Testing Substitutions in a Nanobody Against a Hemerythrin-like Protein

The target is a hemerythrin-like metal-binding protein from Chlorobiales.

Target sequence: MGFALTPWSSDFENGIIWQDLQHRELVQAVHKLYGAIASKQDDSVIQSIIEFLHDYTKNHFDMEERYMEETHYPELLSHVERHKEFIDMLENFEAERVQSKYMANLSLCYDLNEWTLKHIRTYDRQLAIFLQNERGLAF

Starting nanobody, numbered sequentially along the chain: QVQLQESGGGLVQAGGSLRLSCAASGSISGPNYMTWYRQAPGKQREWVATMFYGGFTEYASSVEGRFTLSRDNAKNTVYLQMNSLKPEDTAVYYCNLILGIREYWGQGTQVTVSS

Every structure and every outcome described here was computed, and nothing was measured in a binding experiment.

Step 1. The first parent, meaning the best design so far, was the starting nanobody, and the substitution was Pro31Met/Ile101Gly. By the model, the double variant was far less likely to bind, so the parent was kept. In the parent, Pro31 in CDR1 lay against Tyr56 and Asn59 of the target, while Ile101 in CDR3 packed on the target's Trp18 and Tyr67. For the variant, the model settled on no trustworthy placement, so there were no new contacts to compare. Glycine has no side chain with which to cover two aromatic residues, which may be part of the reason. Methionine arrived at the same time, however, and the loss cannot be assigned to either change.

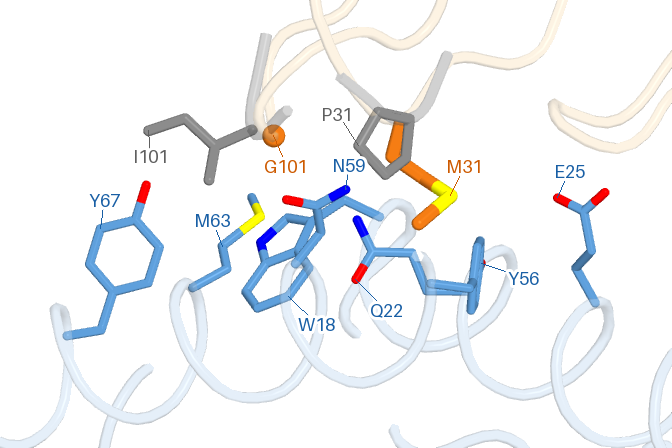
Pro31Met/Ile101Gly, with the variant laid onto the earlier pose: old side chains are gray, new ones orange, and the target's residues, including Trp18, Tyr56, Asn59 and Tyr67, blue. Each close-up shows one of several predicted models, with close polar atoms joined by dashes; only those that persist from model to model count as bonds in the text.

Step 2. Next, Ile101Val was tried alone on the same parent. The predicted effect was close to neutral, and the parent stayed in place. Valine is a slightly smaller version of isoleucine, still branched and still greasy. At position 101 it kept the packing on both Trp18 and Tyr67 of the target. The likely reason for the small effect is that a compact hydrophobic side chain was exchanged for another of the same character.

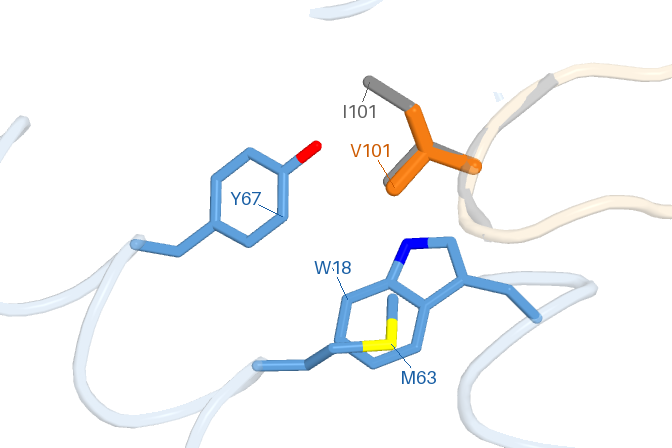
Ile101Val in CDR3, beside Trp18, Met63 and Tyr67 of the target.

Step 3. The third substitution was Tyr53Trp/Gly100Glu, one change in CDR2 and one in CDR3. Predicted affinity was higher, and the double variant became the new parent. Tyr53 had packed on the target's Tyr56, and its backbone had hydrogen-bonded to the target's Glu25. Trp53 kept both contacts and also reached Asn59 of the target. At position 100, glycine had made only slight contact with Trp18 and Met63, whereas Glu100 packed on Met63 and formed a salt bridge with the target's Arg66. One contact was given up elsewhere: the binder's Tyr33 no longer hydrogen-bonded to Glu25. A larger aromatic surface and a new pairing of opposite charges both plausibly helped, but the two changes came together and their shares are unknown.

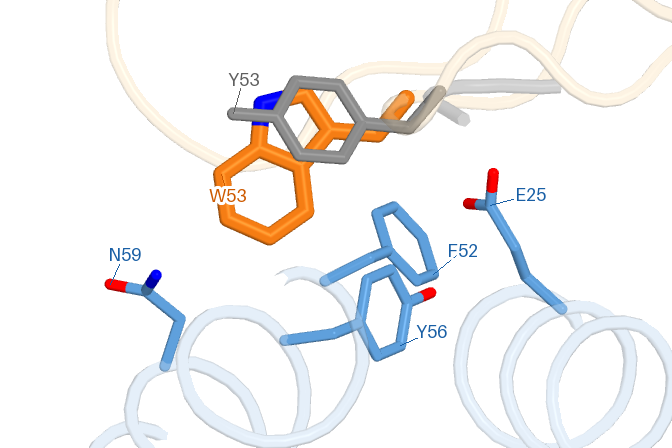
Tyr53Trp in CDR2, with Glu25, Tyr56 and Asn59 of the target and the neighboring Phe52 of the binder.

Step 4. Glu58Leu/Ile98Val was then made on the new parent. The pair was expected to reduce affinity by a large margin, and it was not carried forward. Glu58, in CDR2, had packed on the target's Arg24, formed a salt bridge with it and hydrogen-bonded to the target's Gln28. Ile98, in CDR3, had packed on the target's Ile17 and Leu21. No reliable placement was found for the variant. Leucine carries no charge, so it could not have answered Arg24 as glutamate did, and this may underlie the result. Whether Val98 contributed cannot be told from this pair.

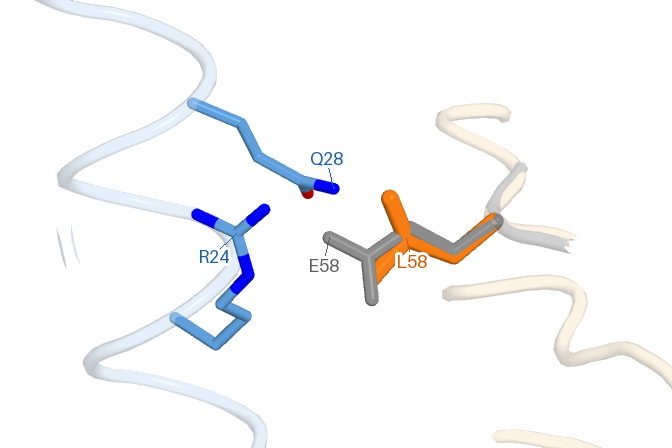
Glu58Leu in CDR2, laid onto the earlier pose, near Arg24 and Gln28 of the target.

Step 5. Trp53Tyr/Ile101Gly restored the original tyrosine at position 53 and brought glycine back to position 101, this time without any change at Pro31. The variant was less likely to bind, by the model, and the parent with Trp53 and Ile101 remained. Tyr53 kept its backbone hydrogen bond to Glu25 and its packing on Tyr56 of the target, but lost the contact with Asn59. Gly101 was left with only light touches on Trp18, Met63 and Tyr67, and Glu100 no longer packed on Met63. Pro31 gained packing on Asn59, which evidently did not make up the difference. The simplest inference is that hydrophobic surface was lost at both sites, though the pair does not show which loss mattered more.

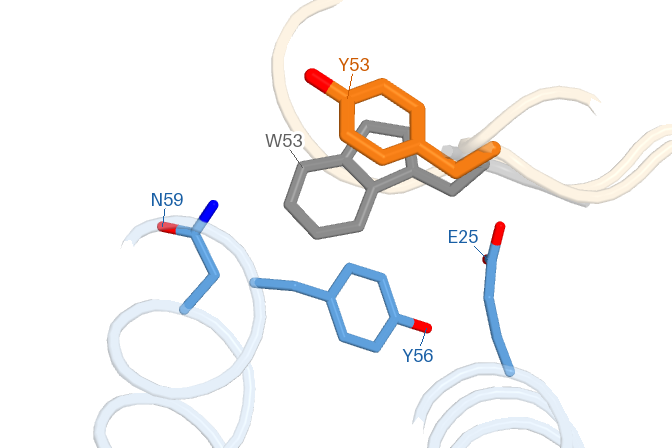
Trp53Tyr in CDR2, with Glu25, Tyr56 and Asn59 of the target.

Step 6. Position 58 was revisited on its own with Glu58Trp. Here too the predicted effect was strongly negative, and Glu58 was retained. The parent's glutamate held the salt bridge with the target's Arg24 and the hydrogen bond to Gln28. With tryptophan, no dependable pose emerged. Leucine and tryptophan differ greatly in size but share the absence of a negative charge, so the missing partner for Arg24 is a reasonable explanation for both results. Because this variant changed nothing else, it ties a large predicted loss to position 58 itself.

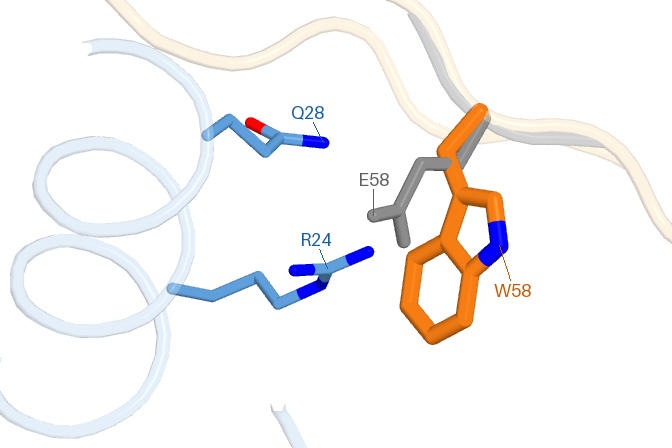
Glu58Trp in CDR2, laid onto the earlier pose, near Arg24 and Gln28 of the target.

Step 7. Trp53Gln/Phe56Lys replaced two aromatic residues of CDR2 with polar ones. Predicted affinity was much lower, and the parent was unchanged. Trp53 had packed on the target's Tyr56 and Asn59 while its backbone bonded to Glu25. Phe56 had lain across Glu25, Gln28, Ala29 and Lys32 of the target, and against the binder's own Phe52. The model could not place the variant with confidence. Two aromatic surfaces were removed at once, which probably weakened the packing in this region, but neither substitution can be blamed separately.

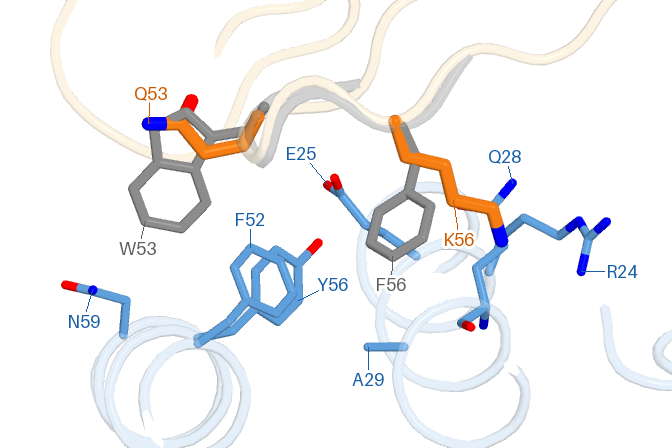
Trp53Gln/Phe56Lys in CDR2, laid onto the earlier pose, with target residues Arg24, Glu25, Gln28, Ala29, Tyr56 and Asn59 and the binder's Phe52.

Step 8. In CDR1, Tyr33Phe removed a single hydroxyl group. The variant was more likely to bind, by the model, and it became the parent. Tyr33 had packed on Leu21 and Gln22 of the target and hydrogen-bonded to the target's Tyr56. Phe33 kept the packing and lost the hydrogen bond. Elsewhere, the backbone of Phe56 gained a hydrogen bond to the target's Glu25, and Ile101 now packed on the target's Phe139. One possible reading is that a fully nonpolar ring suits the surface beside Leu21 better, enough to outweigh the lost bond. As the only change made, Tyr33Phe can be credited with the gain.

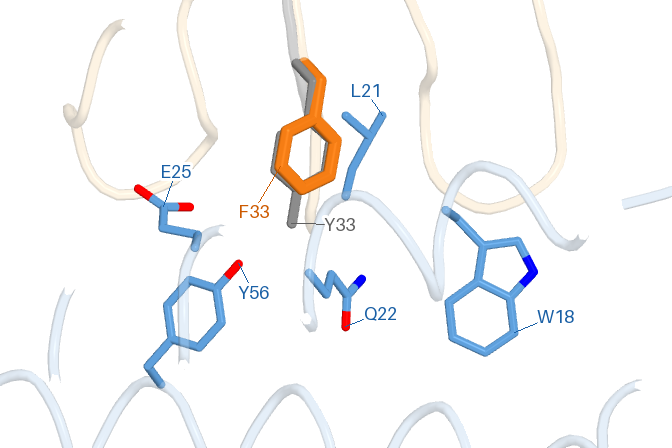
Tyr33Phe in CDR1, with Trp18, Leu21, Gln22, Glu25 and Tyr56 of the target.

Step 9. Phe52Tyr, in CDR2, was the reverse kind of change, adding a hydroxyl to a ring. It was expected to enhance affinity, and the variant was adopted as the parent. Both Phe52 and Tyr52 packed on the target's Leu21, Arg24 and Glu25. The neighboring Phe56 shifted its contacts, gaining Arg24 and losing Ala29 and Lys32 of the target as well as the binder's residue 52. On balance, the listed contacts do not account for the improvement. Tyrosine's extra polarity may suit a site bordered by the charged Arg24 and Glu25, but no new hydrogen bond was seen to support this.

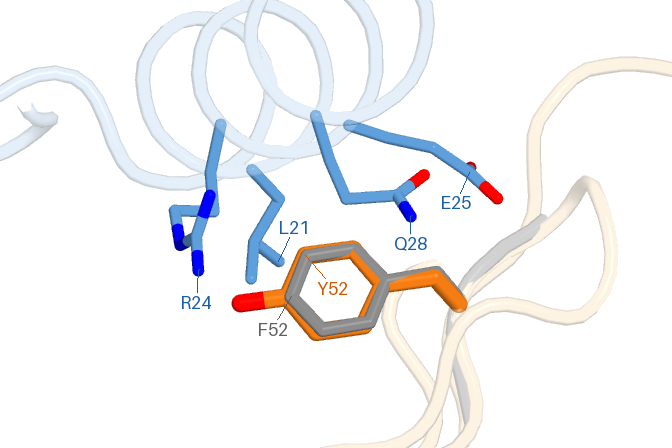
Phe52Tyr in CDR2, with Leu21, Arg24, Glu25 and Gln28 of the target.

Step 10. Ile101Arg put a long, positively charged side chain into CDR3. The model saw almost no difference in binding, and Ile101 was kept. In the parent, Ile101 packed on Trp18, Tyr67 and Phe139 of the target. Arg101 still packed on Trp18 and Tyr67, lost Phe139, and formed a salt bridge with the target's Glu70. The new charge pairing may roughly have offset the lost hydrophobic contact.

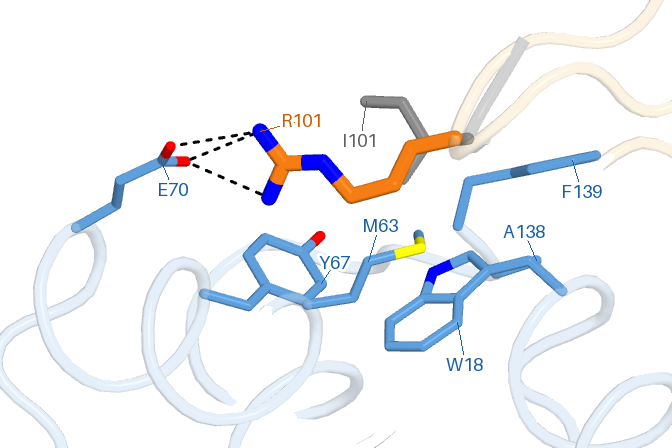
Ile101Arg in CDR3, with Trp18, Met63, Tyr67, Glu70, Ala138 and Phe139 of the target.

Step 11. Pro31Val/Phe33Tyr changed two CDR1 residues, the second returning to the starting tyrosine. Predicted affinity was lower, and the parent stood. By this stage Pro31 made only marginal contact with the target's Gln22 and Met63, and Val31 touched Gln22 alone, just as lightly. Tyr33 packed on Leu21 and Gln22 as Phe33 had, and regained the hydrogen bond to the target's Tyr56. That bond again failed to bring a predicted benefit. The result agrees with step 8, where phenylalanine was preferred at position 33, although a contribution from Val31 cannot be excluded.

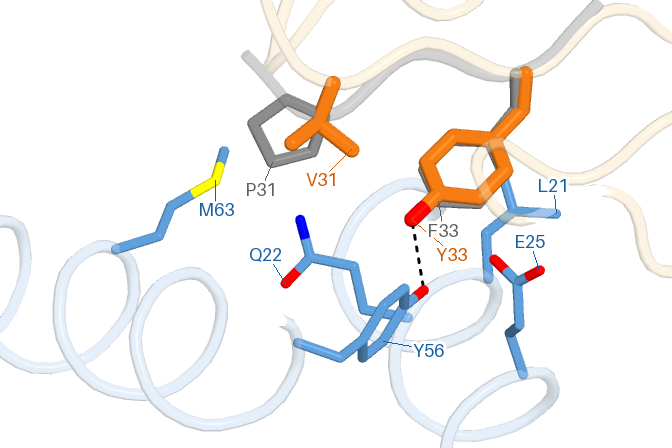
Pro31Val/Phe33Tyr in CDR1, with Leu21, Gln22, Glu25, Tyr56 and Met63 of the target.

Step 12. Phe33Tyr appeared again, now in the pair Phe33Tyr/Ile101Pro. This variant, too, was less likely to bind, by the model, and was set aside. Tyr33 bonded to the target's Tyr56 but packed only on Leu21, no longer on Gln22. Pro101 kept just a faint contact with Tyr67, where Ile101 had packed on Trp18, Tyr67 and Phe139. Around it, Glu100 exchanged its salt bridge with Arg66 for contacts with Trp18 and Tyr67, and Ile98 came away from Trp18. The loss of hydrophobic cover at position 101 probably added to the cost of Tyr33, but the pair does not separate them.

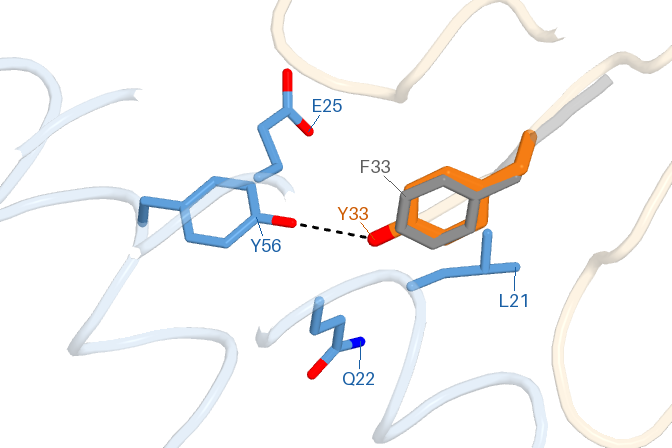
Phe33Tyr in CDR1, with Leu21, Gln22, Glu25 and Tyr56 of the target.

Step 13. Gly54Thr gave a side chain to a CDR2 glycine. The predicted effect was strongly negative, and Gly54 stayed. The backbone of Gly54 hydrogen-bonded to the target's Glu25. Thr54 kept that bond, and its side chain added another hydrogen bond and packing on the same glutamate. Yet the backbones of Gly55 and Phe56 both lost their hydrogen bonds to Glu25, and Trp53 lost its packing on Asn59. The added bulk was probably hard to fit without disturbing the neighboring residues.

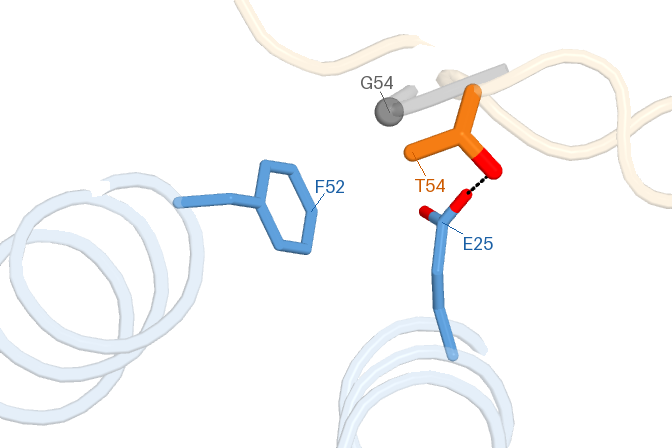
Gly54Thr in CDR2, with Glu25 of the target and residue 52 of the binder.

Step 14. Thr50Val/Gly55Asp was the next pair, both in CDR2. It was expected to reduce affinity sharply, and the parent was retained. Position 50 touched the target's Leu21 only lightly before and after. At position 55, the glycine backbone had hydrogen-bonded to Glu25, whereas Asp55 merely brushed against that residue, and the backbone bond from Phe56 disappeared as well. Two negative charges close together repel, which makes aspartate beside Glu25 a likely source of trouble, though the pair leaves this unproven.

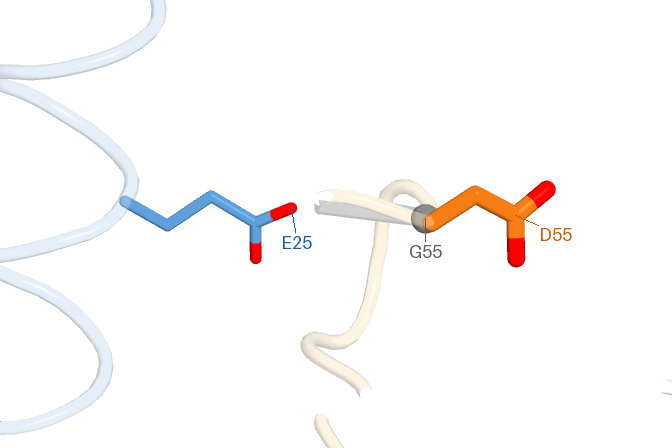
Gly55Asp in CDR2, beside Glu25 of the target.

Step 15. Tyr52Glu replaced the aromatic residue adopted in step 9 with an acidic one. By the model, the variant was far less likely to bind, and Tyr52 was kept. Tyr52 had packed on Leu21, Arg24 and Glu25 of the target. In the variant the whole binder shifted: Glu52 packed on Leu21 and Tyr56 and hydrogen-bonded to Gln22 and Tyr56. Phe33 moved from Leu21 to Trp18 and Met63, the binder's Trp47 reached Ile17, and Trp53 lost both its backbone bond to Glu25 and its packing on Tyr56. Repulsion between the new negative charge and Glu25 may have helped displace the binder.

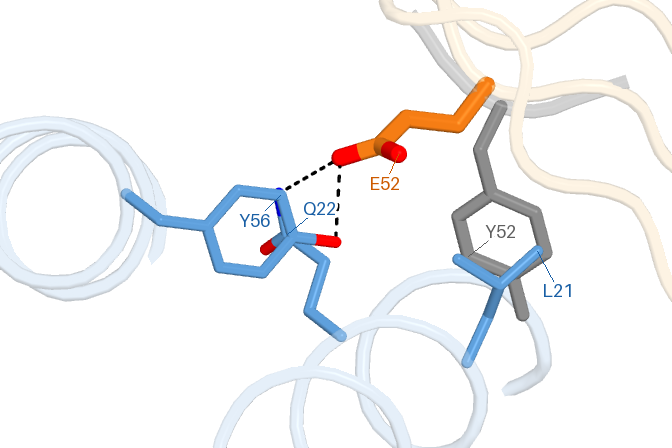
Tyr52Glu in CDR2, with the old binder laid onto the new pose, near Leu21, Gln22 and Tyr56 of the target.

The best design overall was therefore the parent adopted in step 9, which carries Tyr33Phe, Phe52Tyr, Tyr53Trp and Gly100Glu. Its predicted affinity was far higher than that of the starting nanobody.

Final sequence: QVQLQESGGGLVQAGGSLRLSCAASGSISGPNFMTWYRQAPGKQREWVATMYWGGFTEYASSVEGRFTLSRDNAKNTVYLQMNSLKPEDTAVYYCNLILEIREYWGQGTQVTVSS

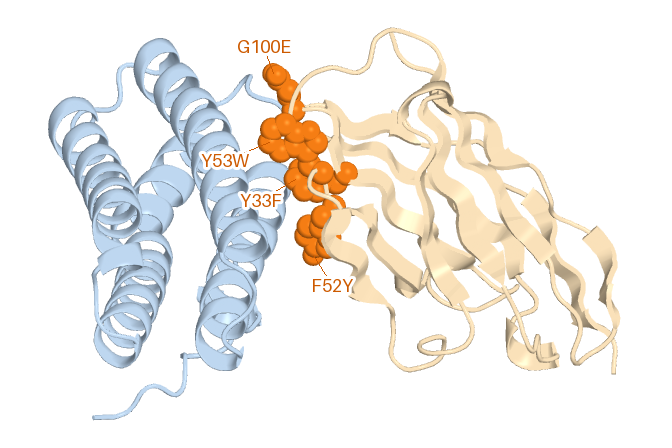
The whole final complex, with the target in pale blue, the binder in pale orange, and the side chains that differ from the start as orange spheres.

What this target wants from a binder, as far as the predictions go, is a mostly aromatic and hydrophobic surface with negative charges placed opposite its arginines. The clearest demand is at position 58, where glutamate pairs with the target's Arg24; an uncharged tryptophan there was heavily disfavored on its own. Glu100, facing Arg66, follows the same logic, but its benefit was seen only together with Trp53.

In CDR1, the predictions favor phenylalanine over tyrosine at position 33, against Leu21. In CDR2, they favor tyrosine at position 52, with phenylalanine somewhat behind and glutamate far behind. Large aromatic residues also look suitable at positions 53 and 56, although their replacements were tested only in pairs. Gly54 is best left as glycine, and Gly55 probably is too, since the backbone in this stretch bonds to the target's Glu25. Added bulk or negative charge near that glutamate is best avoided.

In CDR3, position 101 accepts isoleucine, valine or even arginine with little predicted change. Glycine and proline there appeared only in weaker pairs, so they are doubtful choices rather than settled failures. Ile98 covers Ile17, Trp18 and Leu21 and is sensibly kept, but its one replacement was never tested alone. The same caution applies to Pro31.